The target is the PTS glucose transporter subunit IIA from Lactobacillales.

Target sequence: MTRLRFVLKDVKYDAFSSGALGKGITFKLDNDFVCAPANGKITAMFPTGHAFGITTKEGVEILVHIGINTVNLKGKDFDVLAHHDDEVRAAQPIVKVDRKAIEKQGYDLTTMLIITNPNNKQIKLKDNGKVSVGTVLN

Starting minibinder sequence: MNFDEKIEALLQVLKKIAATKDTSLFNRADQILKDLQQYRGDPVERAFIEFTGRYFKRLQKIFQ

Computed backbone of the complex, before any changes:
């Protein structure tokens, strides 16, 4: 497997405008792999694979939710590649999604990344078409 | 409702709270979370409940 890069259109959306969800971005997938946004541990993994949570060694908690209403697929066309308690590195593939099959069924694969616990760290979310999380203070 | 559906319902309520600032929805979120906390699933399922529960508590603190 070759390492694939996300191409992201950084759309600031409801999470930033509300202030209530904390920092977050939404983006479109440019390939079939959803990768870890940071080094850390998988501390939540939906059995269906449509969402997962990572906790960094700094205690920052991050939720990645793949698509809109994709829970309704009940795991169809999602392949979970990493499991709860796995230590993972940034850009490591966590879930493979069959984007073509999912989009043929009418689903929107707009993906959300939310910092659910910043743990008093300053978090930088890149907006240059790459997703990089767990970078760093200042 | 099965486990996945309950967790997704909780996340959707939390997202709606954030979008609309309707704090009355915290009661619904709390009820879903209480139902989930009685769930006797495996450790993976319990980890989901804890992760989403911490997120819920942080949202409550923001809107106090």
């Amino acid at each position: 497997m070759t390492r694939l890069r996300f191409v992201l259109k950084d759309v600031k959306y409801d999470a930033f405008s509300s202030g209530a969800l904390g920092k977050g971005i939404t983006f479109k997938l440019d390939n079939d792999f959803v990768c870890a946004p940071a080094n850390g541990k998988i501390t939540a993994m939906f059995p269906t694979g449509h969402a997962f949570g990572i906790t960094t060694k700094e205690g920052v908690e991050i939720l990645v939710h793949i698509g809109i209403n994709t829970v309704n697929l009940k795991g169809k066309d999602f392949d979970v590649l990493a499991h709860h308690d796995d230590e993972v590195r940034a850009a490591q593939p966590i879930v493979k999604v069959d984007r073509k099959a999912i989009e043929k069924q009418g689903y929107d694969l707009t993906t959300m990344l939310i910092i659910t616990n910043p743990n008093n760290k300053q978090i930088k979310l890149k907006d240059n078409g790459k997703v990089s999380v767990g970078t760093v203070l200042n | 409702m099965n486990f996945d559906e309950k967790i997704e319902a909780l996340l959707q309520v939390l997202k709606k709270i954030a979008a609309t600032k309707d704090t009355s929805l915290f009661n619904r979120a709390d009820q879903i979370l209480k139902d989930l906390q009685q769930y006797r699933g495996d450790p993976v399922e319990r980890a989901f409940i804890e992760f989403t529960g911490r997120y819920f508590k942080r949202l409550q603190k923001i809107f106090q």

All structures and changes in binding described here are computed predictions rather than measurements.

## Variant 1: F51H

The mutation F51H is predicted to be damaging relative to the starting design, which remains the incumbent. F51, on the binder's third helix, lies against target residues A44, G53, E61, I62, L63 and T116. With histidine, the binder cannot be placed reliably, suggesting that a smaller, more polar ring suits this largely nonpolar stretch of sheet poorly.

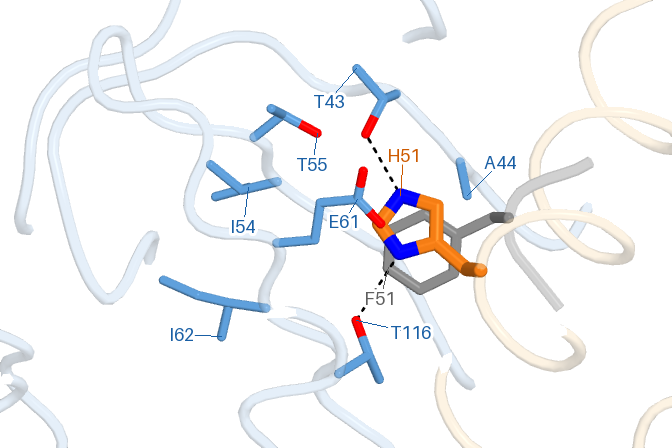
F51H, with the old side chain in gray, the new one in orange, and target residues including A44, E61, I62 and T116 in blue. In every panel, a dashed line is a polar contact in that particular model; the text follows the consensus of the predictions, so the two can differ.

## Variant 2: Y55S

Y55S gives a poorer predicted binder. The tyrosine extends from helix 3 to the target's L21 and T116, whereas the serine variant has no dependable bound model. Serine is probably too short to cover the surface between those residues.

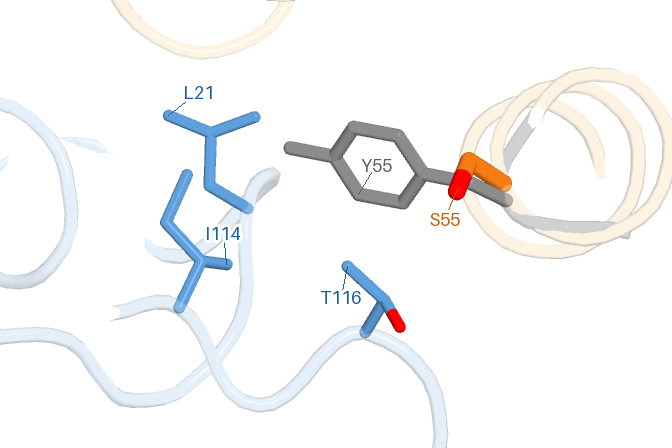
Y55S, laid onto the incumbent's pose, beside target residues L21, I114 and T116.

## Variant 3: Y55F

At the same position, Y55F is predicted to be advantageous, and this variant becomes the incumbent. Phenylalanine keeps the contacts with target L21 and T116 and adds G22, while binder R58 gains a hydrogen bond to the backbone of target T116. Taken with the serine result, this suggests that the site rewards the aromatic ring and has little use for the hydroxyl.

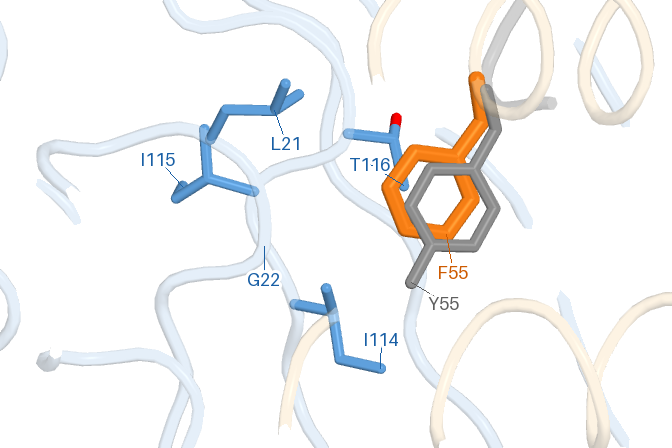
Y55F among target residues L21, G22, I114, I115 and T116.

## Variant 4: R58H

R58H is predicted to be severely damaging. In the incumbent, this helix 3 arginine touches target L21, forms a salt bridge with E61, and hydrogen-bonds to N117 and the backbone of T116. Histidine may lack the reach and flexibility to fit here, although the variant yields no reliable complex in which to check that explanation.

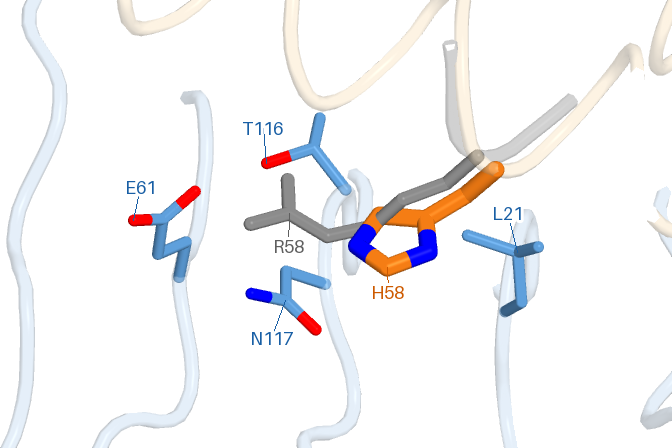
R58H with target residues L21, E61, T116 and N117.

## Variant 5: K21N

The K21N variant is a poorer predicted binder. The mutation lies in a binder loop, where neither lysine nor asparagine makes lasting contact with the target. Elsewhere, binder R58 loses its hydrogen bond to the backbone of target T116, but the contacts offer no direct link between that loss and the loop.

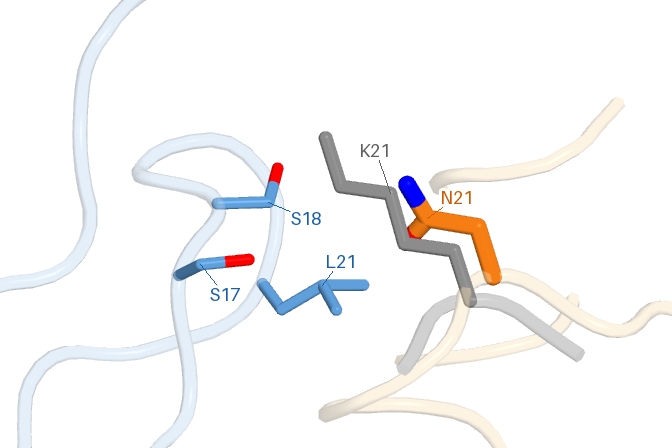
The binder's K21N, shown with target residues S17, S18 and L21.

## Variant 6: L59Y

Introducing L59Y produces a much poorer predicted binder. The helix 3 leucine rests against L21 in a target loop, a pairing of two aliphatic side chains. With tyrosine, no well-defined binding arrangement emerges, and either the ring's bulk or its polar hydroxyl could be responsible.

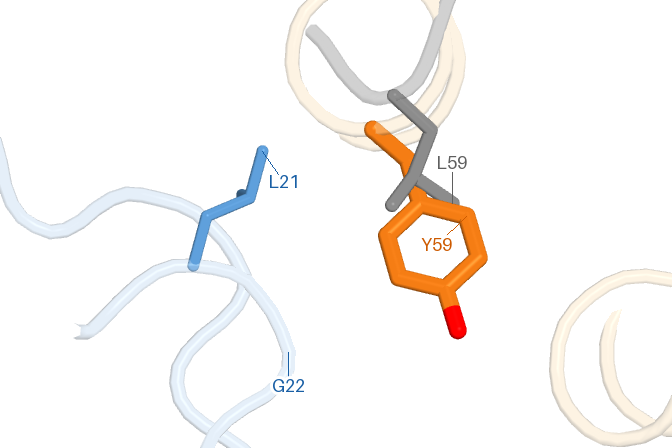
L59Y, superimposed on the incumbent's pose, next to target residues L21 and G22.

## Variant 7: E8Y

E8Y is predicted to be highly damaging. From helix 1, the glutamate hydrogen-bonds to the target's H50 and H65 and lies against H65 and V71. The tyrosine variant cannot be positioned with confidence. A carboxylate is a good partner for histidines, and a large neutral ring probably cannot reproduce its bonding in the same space.

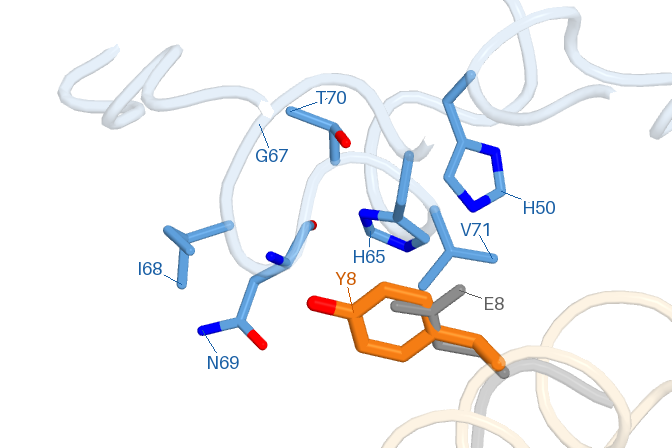
E8Y, laid onto the incumbent's pose, with target residues including H50, H65, N69 and V71.

## Variant 8: L59F

With L59F, the design is a far poorer predicted binder. The leucine's contact with target L21 again gives way to an uncertain binding mode. Because phenylalanine has no hydroxyl, the likelier problem for both aromatic replacements is the size or rigid shape of the ring.

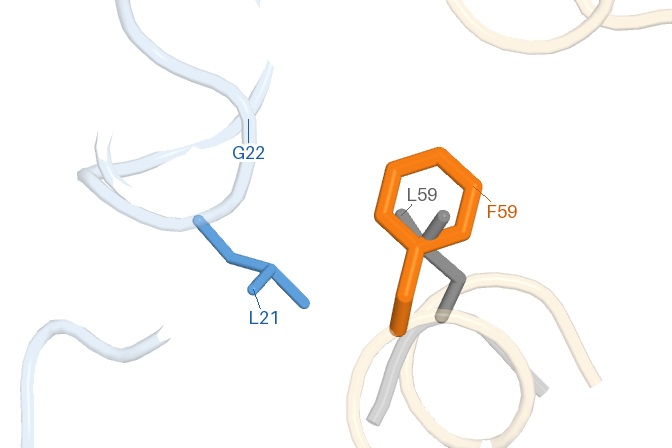
L59F, overlaid on the incumbent's pose, near target residues L21 and G22.

## Variant 9: K15F

K15F is predicted to be strongly advantageous and joins Y55F in the incumbent. The helix 1 lysine touches target M112 and I114; phenylalanine retains these and also reaches L63 and H65. The ring plausibly covers this mostly hydrophobic patch without the cost of burying a charge.

Other contacts shift as well. Binder D4, L11 and R54 gain contacts with target P47, F46 and E61, respectively. Binder F55 leaves target G22, and binder R58 gives up target L21 and the salt bridge with E61.

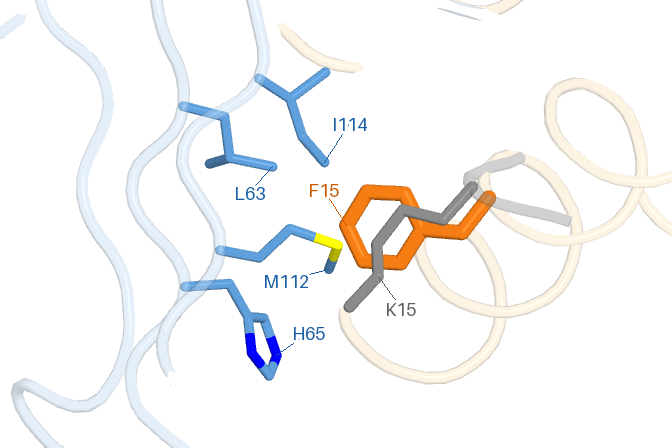
K15F against target residues L63, H65, M112 and I114.

## Variant 10: E8D

E8D yields a poorer predicted binder than the new incumbent. Aspartate preserves the hydrogen bonds to target H50 and H65 and the contact with V71, and binder Q12 even gains a hydrogen bond to target H65. However, the shorter side chain loses glutamate's close packing against that histidine, so length appears to matter alongside the carboxylate.

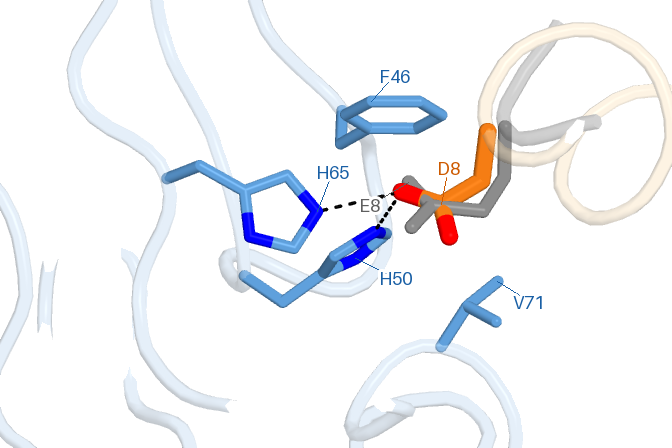
E8D with target residues F46, H50, H65 and V71.

## Variant 11: Q12H

The prediction for Q12H is that it is damaging. This helix 1 glutamine only grazes target H65, and histidine makes an equally marginal approach to target N69. Binder I62 also loses its contact with target A20, but these small changes do not clearly account for the result.

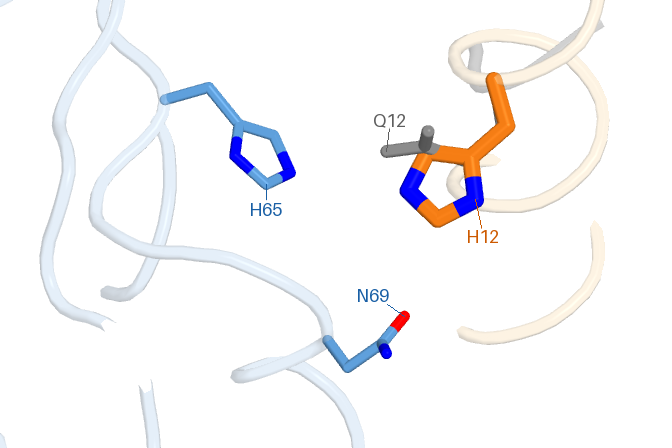
Q12H near target residues H65 and N69.

## Variant 12: F48V

F48V makes a much better predicted binder and is carried forward with Y55F+K15F. On helix 3, phenylalanine meets target A44, M45 and F46, whereas valine meets only A44 and F46. Binder F3 now reaches target P47, binder D4 moves from target F46 and P47 to T48, and binder V44 parts from target H84. The smaller side chain may let the helices settle more comfortably against the target, although the contacts alone do not explain so large a gain.

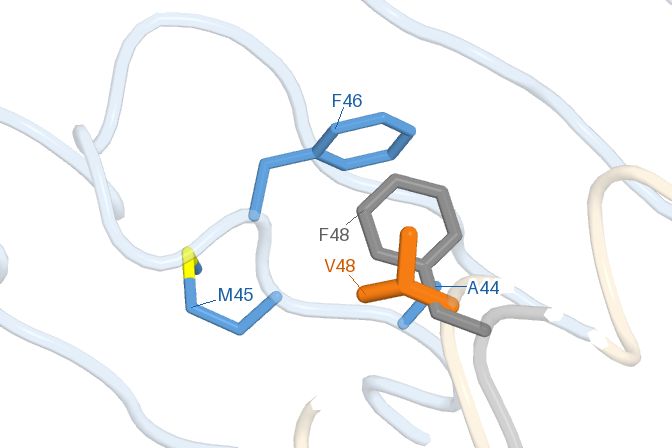
F48V beside target residues A44, M45 and F46.

## Variant 13: A18N

A18N is predicted to be tolerated, with no clear benefit, so the incumbent stands. The helix 1 alanine touches target F16; asparagine instead meets target G22 and hydrogen-bonds to its backbone. Among other shifts, binder R58 gains polar bonds to target E61 and N117 but leaves P118, and binder I62 leaves target A20. The gains and losses apparently balance.

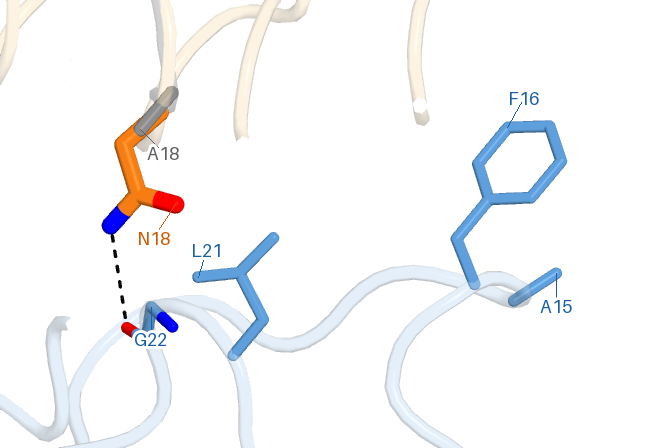
A18N with target residues A15, F16, L21 and G22.

## Variant 14: E8V

The E8V variant is a poorer predicted binder. Valine sits against target H50 and V71 but cannot make glutamate's hydrogen bonds to H50 and H65, and binder A18 loses touch with target F16. Nonpolar contact alone seems an inadequate substitute for a side chain that both bonds to the histidines and fits closely beside them.

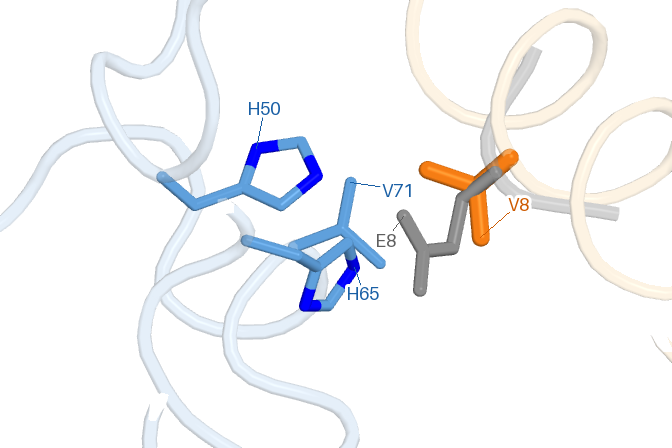
E8V facing target residues H50, H65 and V71.

## Variant 15: R58E

R58E leaves predicted binding essentially unchanged and is not retained. In the current incumbent, arginine hydrogen-bonds to the backbone of target A20 and touches P118, while glutamate lies along target L21 and N117. Positive charge therefore appears dispensable in this design. The contrast with R58H may reflect a preference for flexible side chains, but that mutation belongs to an earlier incumbent with different arginine contacts.

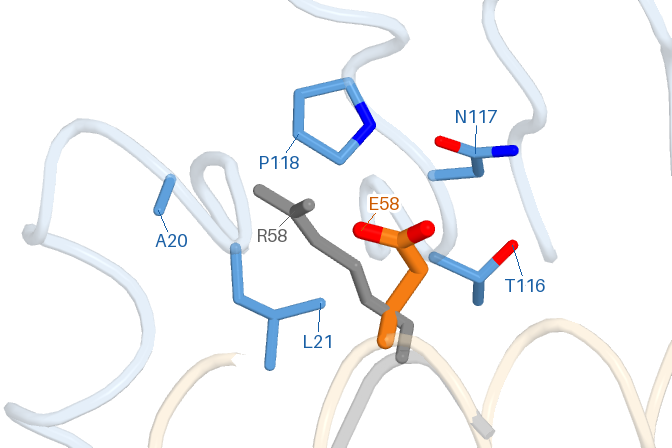
R58E among target residues A20, L21, T116, N117 and P118.

## Variant 16: F3L

F3L is predicted to be tolerated without displacing the incumbent. Early in helix 1, phenylalanine touches target P47, whereas leucine finds no steady partner. Binder R58 and I62 also lose contacts with target P118 and A20, respectively. Possible compensation comes from a salt bridge between binder E5 and target K74, and from binder E45 and V48 meeting target P47 and M45.

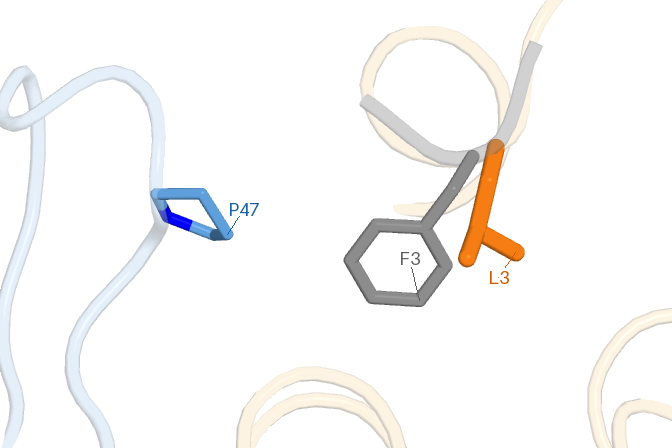
F3L next to target residue P47.

## Variant 17: P43Q

P43Q gives neither a better nor a poorer predicted binder, and proline stays. This helix 3 residue only brushes target H84, while glutamine makes fuller contact with it. The added contact is probably too peripheral to contribute much.

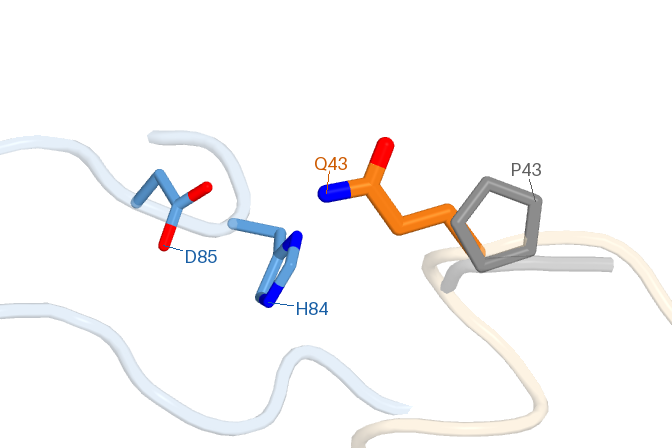
P43Q near target residues H84 and D85.

## Variant 18: F15Y

F15Y is predicted to be roughly neutral, so the incumbent keeps phenylalanine. Tyrosine maintains the contacts with target L63, M112 and I114 but not H65, and binder A18 separates from target F16. An aromatic ring over the hydrophobic residues seems to be the important feature, with or without a hydroxyl.

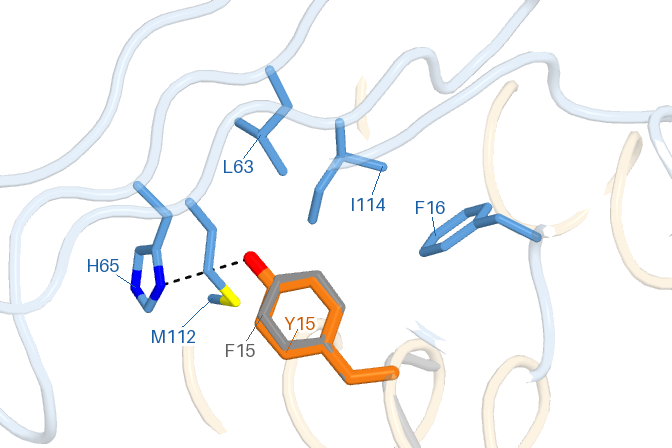
F15Y with target residues F16, L63, H65, M112 and I114.

## The final design and the target's preferences

The best design in the series carries Y55F+K15F+F48V. It is a far better predicted binder than the starting design, and its interface is modelled with confidence.

Final sequence: MNFDEKIEALLQVLFKIAATKDTSLFNRADQILKDLQQYRGDPVERAVIEFTGRFFKRLQKIFQ

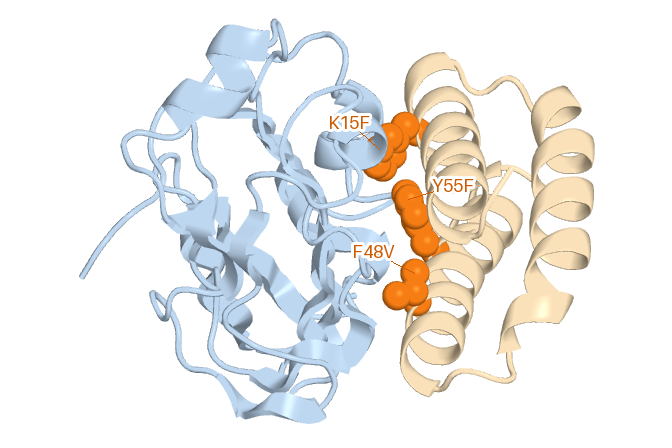
The whole final complex, with the target in pale blue, the binder in pale orange, and the side chains changed by Y55F+K15F+F48V as orange spheres.

The predictions favor a binder whose first and third helices cover the target's sheet and adjoining loops with nonpolar side chains of suitable size. Binder position 15 prefers an aromatic ring, phenylalanine or tyrosine, over target L63, M112 and I114. Phenylalanine is preferred to histidine at binder position 51, over target A44, G53 and L63, and to tyrosine or serine at position 55, beside target L21 and T116. Aliphatic residues fare better than rings at two other binder positions: valine at 48, against target A44 and F46, and leucine at 59, against target L21.

The clearest polar preference is for glutamate at binder position 8, paired with target H50 and H65. Binder positions 3, 18 and 43 accept the replacements tried, and position 58 accepts arginine or glutamate. The predictions argue against shortening or removing the acid at position 8, placing rings at 48 or 59, and using lysine at 15 or histidine at 58. They also disfavor Q12H and K21N, although neither position makes substantial contact with the target.